The starting design is a nanobody (VHH) of 126 residues that lies against the helices of its target, a lysozyme inhibitor LprI-like N-terminal domain-containing protein from Lysobacter. All structures and binding effects here are model predictions, and experiments might show otherwise.

Target sequence: MTRPSYDHCLEQTEGVTPAIQECVDTEYEYQDKRLNDAYKALLTKLPQERHDGLREQQRAWIKKRDADCDTGPEPGQGQTLEANACLVDMTAARAGELEAMLAGA

Starting nanobody: QVQLQESGGGLVQAGGSLTLSCAVSGLSLRYLAMGWFRQAPGKEREFVAAIDRSGGSTYYTDSVKGRFTISRDNAKNTVFLQMNSLKPEDTAVYYCAARPTDDPDNFYDVGGYFYWGQGTQVTVSS

In silico complex, binder last:
Amino acid sequence: MTRPSYDHCLEQTEGVTPAIQECVDTEYEYQDKRLNDAYKALLTKLPQERHDGLREQQRAWIKKRDADCDTGPEPGQGQTLEANACLVDMTAARAGELEAMLAGA
Amino acid sequence: QVQLQESGGGLVQAGGSLTLSCAVSGLSLRYLAMGWFRQAPGKEREFVAAIDRSGGSTYYTDSVKGRFTISRDNAKNTVFLQMNSLKPEDTAVYYCAARPTDDPDNFYDVGGYFYWGQGTQVTVSS
Repeated sequence: MTRPSYDHCLEQTEGVTPAIQECVDTEYEYQDKRLNDAYKALLTKLPQERHDGLREQQRAWIKKRDADCDTGPEPGQGQTLEANACLVDMTAARAGELEAMLAGA
Repeated sequence: QVQLQESGGGLVQAGGSLTLSCAVSGLSLRYLAMGWFRQAPGKEREFVAAIDRSGGSTYYTDSVKGRFTISRDNAKNTVFLQMNSLKPEDTAVYYCAARPTDDPDNFYDVGGYFYWGQGTQVTVSS
């Protein structure tokens, strides 16, 4: 789940493209760190024989995210913003999934 | 889909310079950590340089420190490798590589990179 501060940031932009991109970048940085922290913690807690499976799951997820959020060959500003927001949303959802796995480990 | 295209390779005399470029499409460069690898004939692909998503951290293999500089231009969706003081042992195919999220695997590791270019030949003559 993305943070309430992300929603608030977007509300303050009044549709101005550079301001929207800044909100997206800030949230992406947070969610990416959150995801990577959970992933590293899982590798630490899981026995070695489970590591390859987790890495393959993460690789598959990355390919799916990038395919779902693909900008296409020559995106306009709006398409680029939509694709970047798509990356934020998918990264936040995956971070939550990994955190849930960590809690159950 | 995410595609990487290298350019700028060629033949250069020892002591010379080249700039390699890597154009990225399908994904914004701002969310990618980037690396350069190289492969000489009969050898394994080896790490050369890496740059994080923000550009705040750069990393180099020891044999290129002080001679090579990795940089990124998010507006052009392009990563660069400036190669100065080239030596014959720098002769190799150079590959651009990308990873869209920080993986706990070492950024030196080929296996940590998800997207690869086709490579560009750099040949350094004596």

Residues are numbered sequentially along each chain, without an antibody numbering scheme. In CDR1, the binder's Leu27 rests on the target's Leu87, Arg30 forms a salt bridge with the target's Asp25, and Tyr31 lies against a patch that includes the target's Asp25 and Tyr28. Arg53 of CDR2 pairs with the target's Asp32. In CDR3, Thr101 and Asp102 hydrogen-bond to the target's Asn36, Pro100 and Phe114 lean on its Ile62, and Tyr115 meets its Asp66. Each mutant carries replacements in the binder and is compared with the parent, meaning the best design so far.

The first mutant changes Gly26 to Asn and Leu27 to Pro, both in CDR1, and is predicted to bind about as well as the parent. Gly26 only grazes a target loop, whereas Asn26 hydrogen-bonds to the loop's Asp70 and Thr71. The shorter Pro27 gives up most of leucine's contact with the target's Leu87. A polar gain may offset a hydrophobic loss, or neither may matter much. The starting design remains the parent.

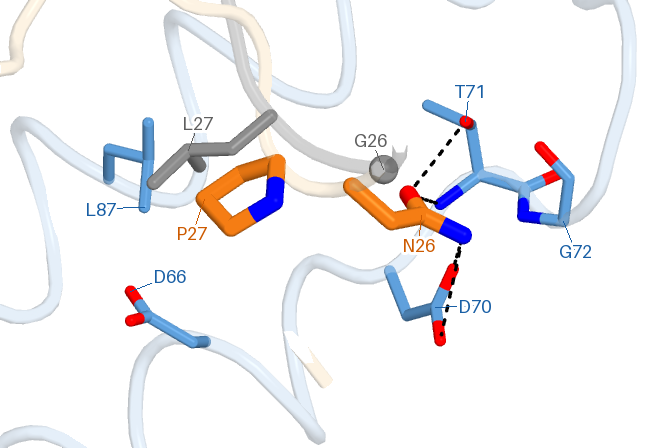
Gly26 to Asn and Leu27 to Pro near the target's Asp70, Thr71 and Leu87, with old side chains gray, new ones orange and target residues blue. Throughout, dashed lines are the polar contacts of just the one model drawn; only those that persist from model to model count as bonds in the text.

Carrying Pro100 to Gln in CDR3, the complex is predicted to be less stable than the parent's. Glutamine hydrogen-bonds to the target's Tyr28 and Arg65 but loses proline's contact with its Ile62. The new bonds apparently do not repay the loss of a nonpolar ring that also restrains the backbone.

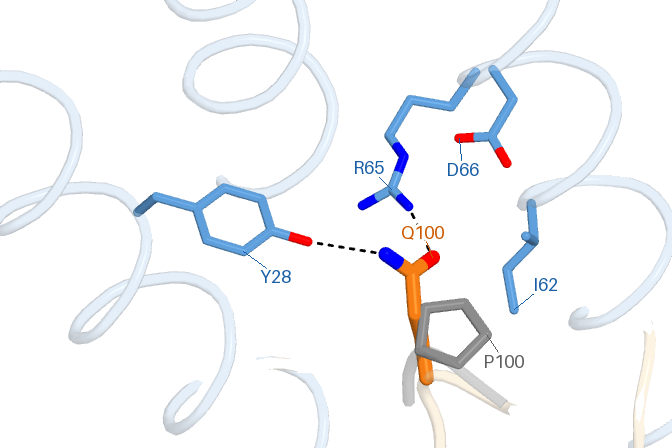
Pro100 to Gln among the target's Tyr28, Ile62 and Arg65, with the old binder laid onto the new pose.

With Tyr115 to Asn in CDR3, the binder is expected to bind much less tightly. Tyrosine both hydrogen-bonds to the target's Asp66 and lies against it. Asparagine can also donate a hydrogen bond, but probably lacks the necessary reach and surface. No reliable binding geometry emerges, so its contacts cannot be described.

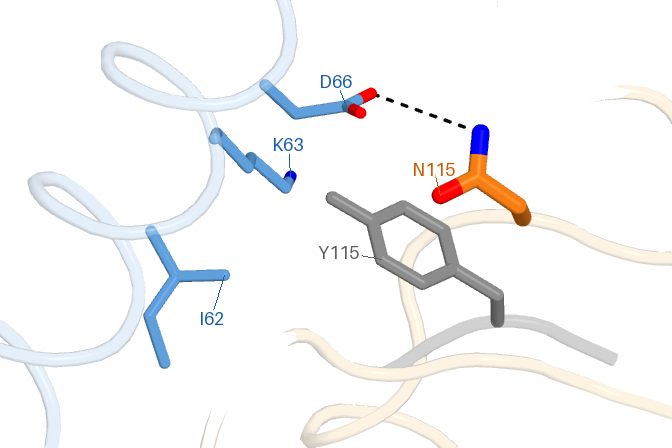
Tyr115 to Asn beside the target's Ile62, Lys63 and Asp66.

In terms of predicted binding, Thr101 to Met in CDR3 is an improvement over the parent. Threonine hydrogen-bonds to the target's Asn36, while methionine reaches its Tyr39, Gln58 and Ile62. A long, flexible, nonpolar side chain seems to suit this space between helices better than a short polar one. The binder's Leu27 also gains contact with the target's Tyr28. This mutant becomes the parent.

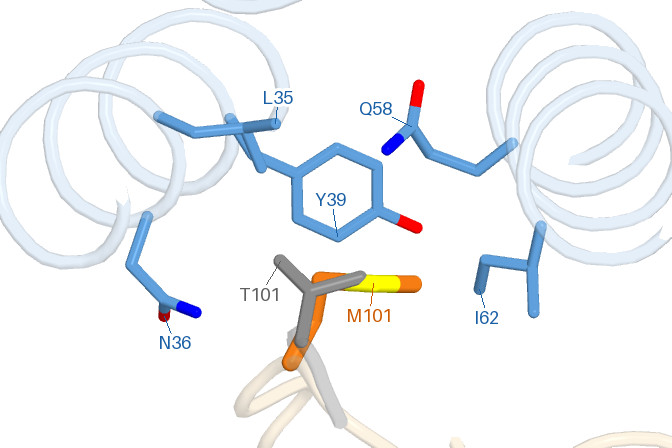
Thr101 to Met among the target's Asn36, Tyr39, Gln58 and Ile62, with the old binder laid onto the new pose.

Changing Pro100 to Glu in the new parent gives much looser predicted binding. Glutamate forms a salt bridge with the target's Arg65 and a hydrogen bond with its Tyr28, but brings a negative charge close to its Asp32. Both position 100 and the neighboring Met101 lose contact with the target's Ile62. As with glutamine, polar bonds seem a poor exchange for proline's fit, and repulsion may add to the cost.

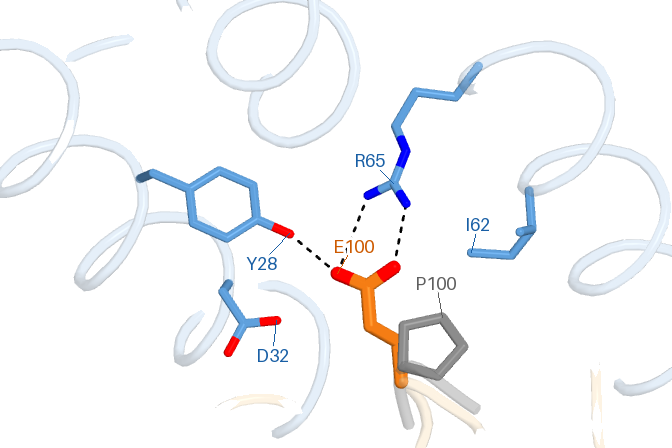
Pro100 to Glu with the target's Tyr28, Asp32, Ile62 and Arg65.

Carrying Tyr31 to Ala in CDR1, the modelled complex is less stable than the parent's. In this parent the tyrosine spreads across the target's Tyr28, Glu29 and Asp32, a surface that a methyl group can hardly reach. The binder's Asp102 gains a salt bridge with the target's Lys40, but this apparently cannot make up for the missing ring.

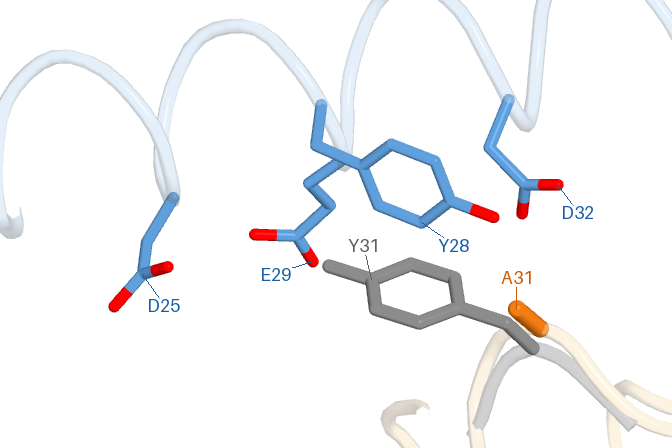
Tyr31 to Ala facing the target's Tyr28, Glu29 and Asp32.

With Arg53 to Gly in CDR2, the binder is predicted to bind far less tightly. Arginine forms a salt bridge with the target's Asp32, and also lies along its Asn36 and hydrogen-bonds to it. Glycine has no side chain to do any of this, and the mutant cannot be placed on the target with confidence.

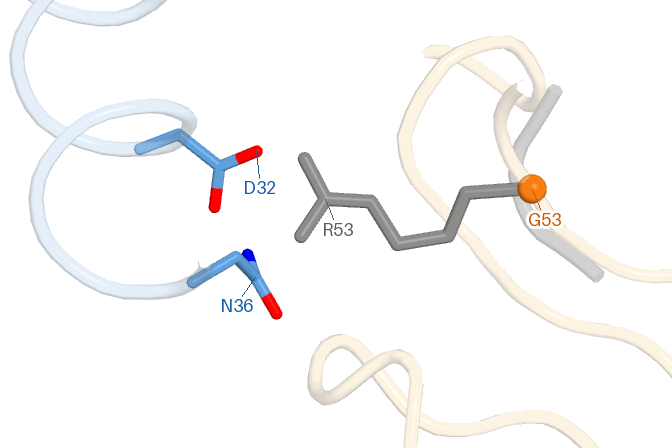
Arg53 to Gly opposite the target's Asp32 and Asn36.

In terms of computed binding, Tyr31 to Arg in CDR1 together with Asp103 to Trp in CDR3 is a large step backward. The pair removes the ring covering the target's Tyr28, Glu29 and Asp32, along with a carboxylate that bonds to its Tyr39 and Arg55. No dependable pose results, and the damage cannot be divided between the two replacements.

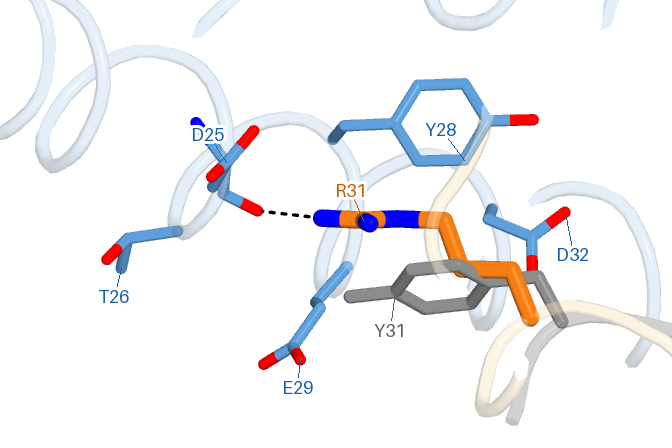
Tyr31 to Arg near the target's Asp25, Tyr28, Glu29 and Asp32.

Tyr115 to Asn, now made alongside Met101, is predicted to bind more loosely than the parent. This time there is a pose to examine. Asn115 keeps no consistent contact in place of tyrosine's hold on the target's Asp66, and the binder's Phe114 comes away from the target's Ile62. A large side chain at 115 may therefore help seat its neighbor too.

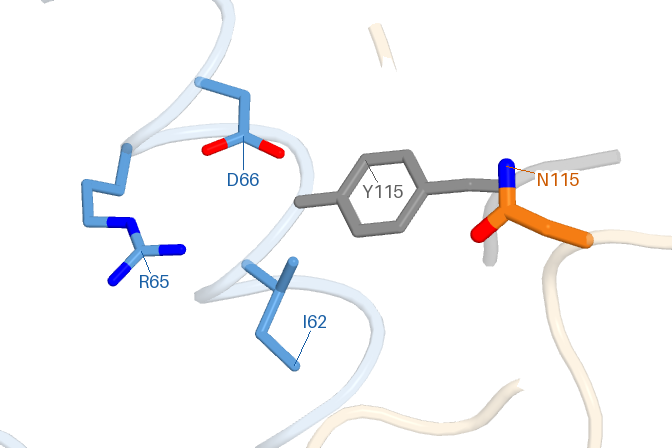
Tyr115 to Asn with the target's Ile62, Arg65 and Asp66.

Carrying Asp103 to Met in CDR3, the complex is predicted to be about as stable as the parent's. Aspartate's hydrogen bond to the target's Tyr39 and salt bridge with its Arg55 give way to methionine lying against its Tyr39 and Gln58. The binder also shifts, with CDR1 trading contacts near the target's Tyr28 for others at its Asp66 and Thr71. The salt bridge thus seems exchangeable, though without benefit, and the parent keeps Asp103.

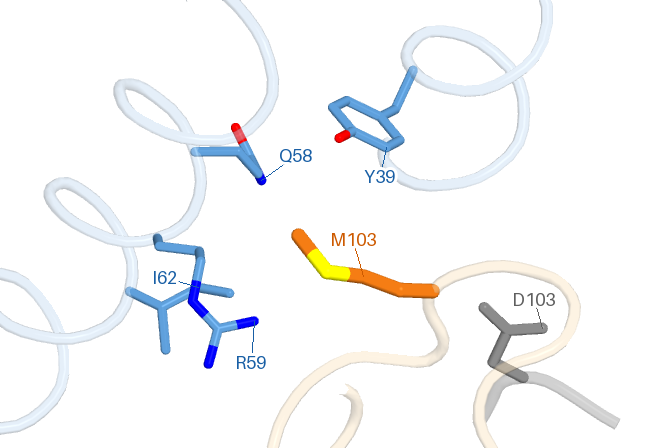
Asp103 to Met near the target's Tyr39 and Gln58, with the old binder laid onto the new pose.

With Asp103 to Asn and Phe114 to Gly, both in CDR3, the binder is expected to bind much less tightly. Asparagine lacks the charge that pairs with the target's Arg55, and glycine removes the ring resting on its Arg59 and Ile62. The mutant's placement is too uncertain to interpret. Since position 103 tolerates methionine, the lost ring is the likelier cause, but neither replacement is tested alone.

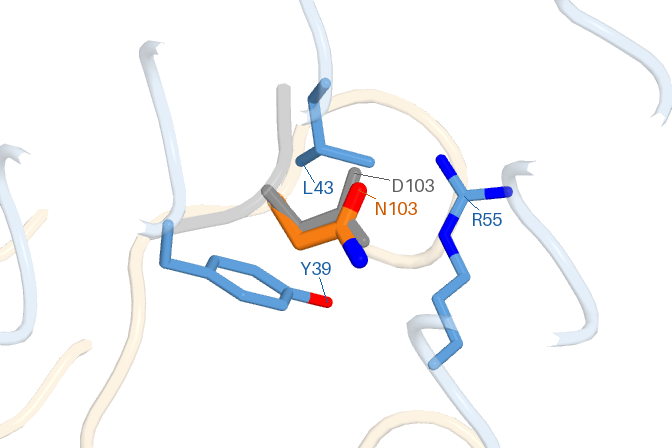
Asp103 to Asn near the target's Tyr39, Leu43 and Arg55, with the mutant laid onto the parent's pose.

In terms of predicted binding, Gly112 to Arg in CDR3 is a step backward. Glycine merely brushes the target's Arg59, while arginine presses against its Arg55, bringing like charges together. The binder's Asn106 loses contact with that same Arg55, and Met101 with the target's Ile62. Repulsion and crowding could both contribute.

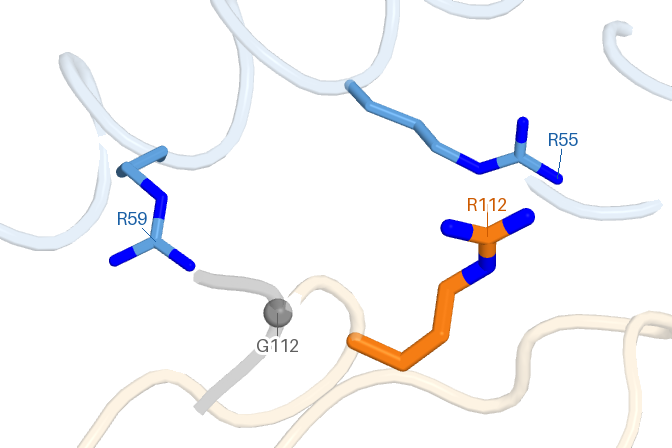
Gly112 to Arg beside the target's Arg55 and Arg59.

Combining Leu27 to Pro in CDR1 with Gly112 to Ser in CDR3 gives looser modelled binding. Position 27 moves from the target's Tyr28 to its Asp66, and serine finds no lasting partner where glycine skimmed its Arg59. The binder's Tyr31, Met101 and Tyr115 all lose some contact. Pro27 was tolerated earlier, but in a different parent and beside Asn26, so the loss cannot be pinned on serine.

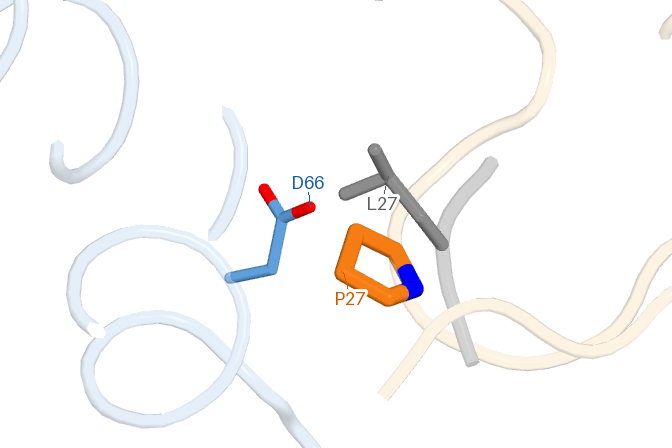
Leu27 to Pro near the target's Asp66, with the old binder laid onto the new pose.

Carrying Leu27 to Asn alone, the complex is predicted to be far less stable than the parent's. Leucine lies against the target's Tyr28, whereas asparagine hydrogen-bonds to its Asp66. The binder shifts, so that Arg30 gains a salt bridge with the target's Asp25 while Tyr31 leaves the target's Glu29 and Asp32. A nonpolar residue at 27 may help hold CDR1 in the more favorable position.

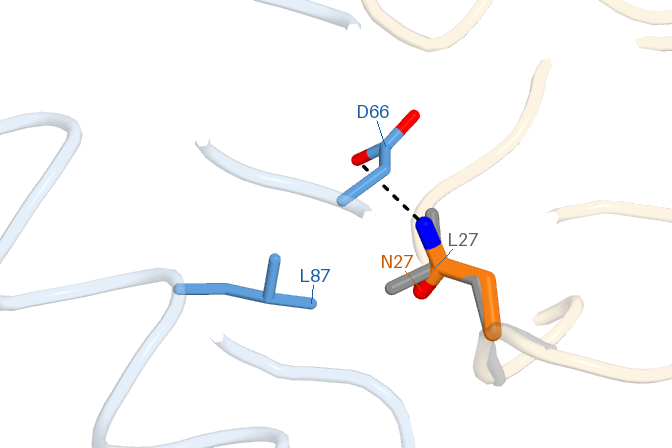
Leu27 to Asn with the target's Asp66 and Leu87, the old binder laid onto the new pose.

With Arg53 to Asn in CDR2, the binder is predicted to bind far less tightly. Asparagine can hydrogen-bond, but it is short and neutral, and no convincing complex emerges. Taken with the glycine mutant, this suggests that engaging the target's Asp32 and Asn36 calls for arginine's length, its charge, or both.

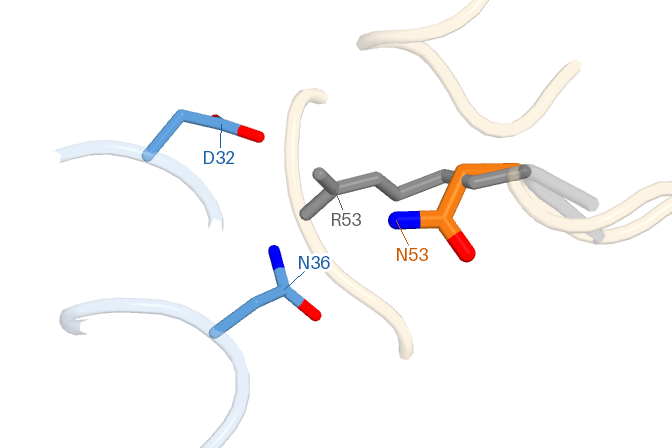
Arg53 to Asn opposite the target's Asp32 and Asn36, with the mutant laid onto the parent's pose.

In terms of computed binding, Leu27 to Asn together with Gly112 to Phe is a step backward. Asn27 again trades the target's Tyr28 for its Asp66, and the binder shifts in much the same way. Phe112 reaches the target's Tyr39, which glycine does not touch. The loss is smaller than with Asn27 alone, so the ring may compensate in part, but its effect in the unshifted parent is unknown.

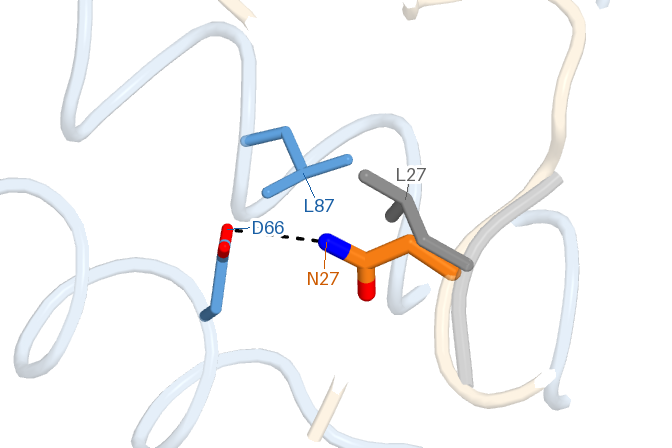
Leu27 to Asn near the target's Asp66 and Leu87, with the old binder laid onto the new pose.

Pairing Tyr31 to Arg in CDR1 with Asn106 to Thr in CDR3 gives much looser predicted binding. Arg31 keeps contact with the target's Tyr28 but loses its Glu29 and Asp32, forming no salt bridge with either. Thr106 lies against the target's Arg55 just as asparagine does. Suspicion falls on position 31, where alanine also weakens predicted binding, although the two replacements are not separated here.

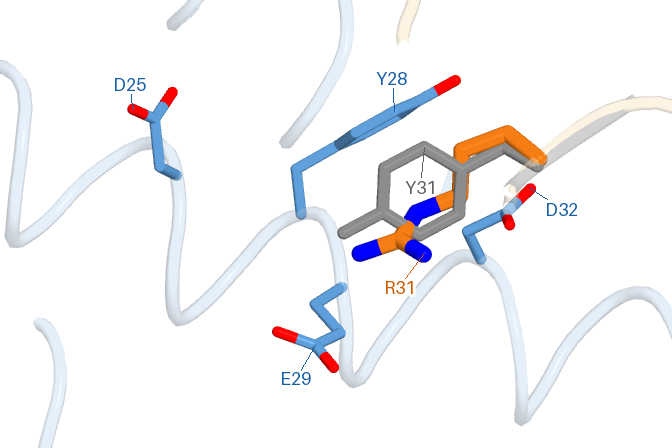
Tyr31 to Arg facing the target's Asp25, Tyr28, Glu29 and Asp32.

Carrying Tyr115 to Trp in CDR3, the modelled complex is more stable than the parent's. The local contacts do not explain this, since tryptophan only grazes the target's Asp66, to which tyrosine hydrogen-bonds. Elsewhere, the binder's Asp102 gains contacts with the target's Asn36 and Lys40, while Leu27 leaves the target's Tyr28. Set beside the asparagine mutants, the result suggests that aromatic bulk matters more here than a particular hydrogen bond. This mutant becomes the parent.

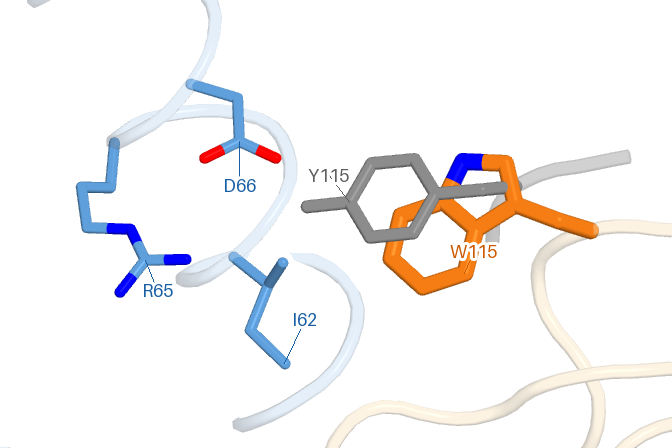
Tyr115 to Trp beside the target's Ile62, Arg65 and Asp66.

With Asn106 to Thr and Gly111 to Asp, both in CDR3, the binder is predicted to bind more tightly than this parent. Position 106 stays against the target's Arg55, and position 111 still only brushes its Arg59. The binder's Leu27 regains the target's Tyr28 and Asp103 engages the target's Tyr39, while Asp102 releases the target's Asn36. Added negative charge may suit the nearby arginines, but Asp111 forms no salt bridge, and neither replacement can be credited alone. Both are kept.

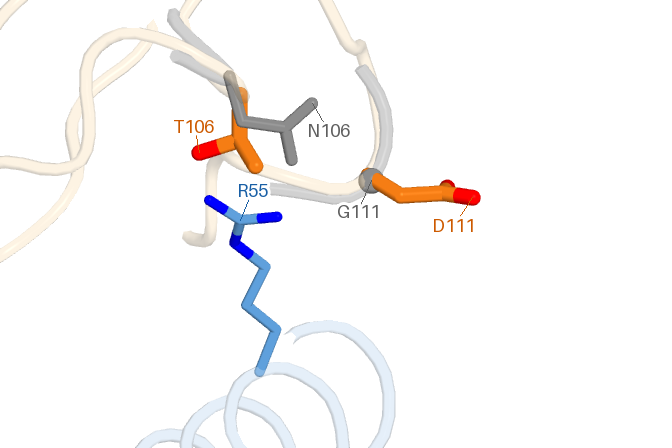
Asn106 to Thr and Gly111 to Asp near the target's Arg55, with the old binder laid onto the new pose.

This mutant is the best design overall, carrying Thr101 to Met, Asn106 to Thr, Gly111 to Asp and Tyr115 to Trp. It is predicted to bind far better than the starting design, with a confidently modelled interface in which Trp115 now lies against the target's Asp66 and hydrogen-bonds to it.

Final nanobody: QVQLQESGGGLVQAGGSLTLSCAVSGLSLRYLAMGWFRQAPGKEREFVAAIDRSGGSTYYTDSVKGRFTISRDNAKNTVFLQMNSLKPEDTAVYYCAARPMDDPDTFYDVDGYFWWGQGTQVTVSS

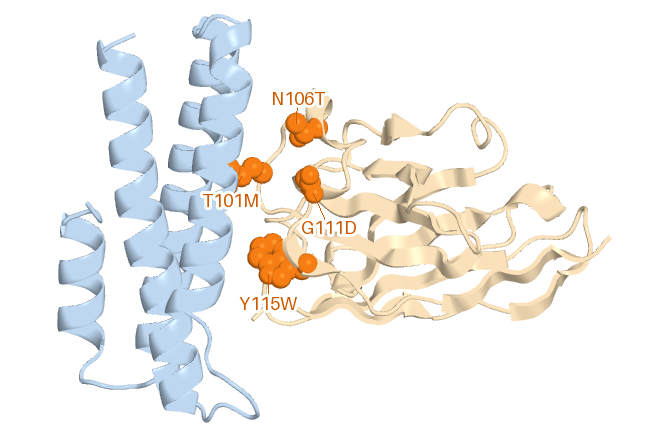
The whole final complex, with the target pale blue, the binder pale orange and the side chains that differ from the start shown as orange spheres.

For this target, the predictions favor a nonpolar center with suitable charges on either side. At the center, the binder's Met101 fits among the target's Leu35, Asn36, Tyr39, Gln58 and Ile62, with Pro100 and Phe114 also covering Ile62. A large aromatic residue is preferred at binder position 115, beside the target's Asp66, with tryptophan the best of those tried. On the acidic side, the predictions favor the binder's Arg53 against the target's Asp32, and Leu27 and the ring of Tyr31 against the target's Tyr28, while Arg30 pairs with the target's Glu29. On the basic side, the binder's Asp103 and Asp105 pair with the target's Arg55, although methionine serves about equally well at 103.

The predictions disfavor glutamine or glutamate at binder position 100, asparagine at 27 or 115, and short neutral residues at 53. They also argue against giving up the ring at 31, probably that at 114 too, and against arginine at 112, next to the target's own arginines. On this surface, a new hydrogen bond or salt bridge seldom repays the loss of a well-fitted nonpolar contact.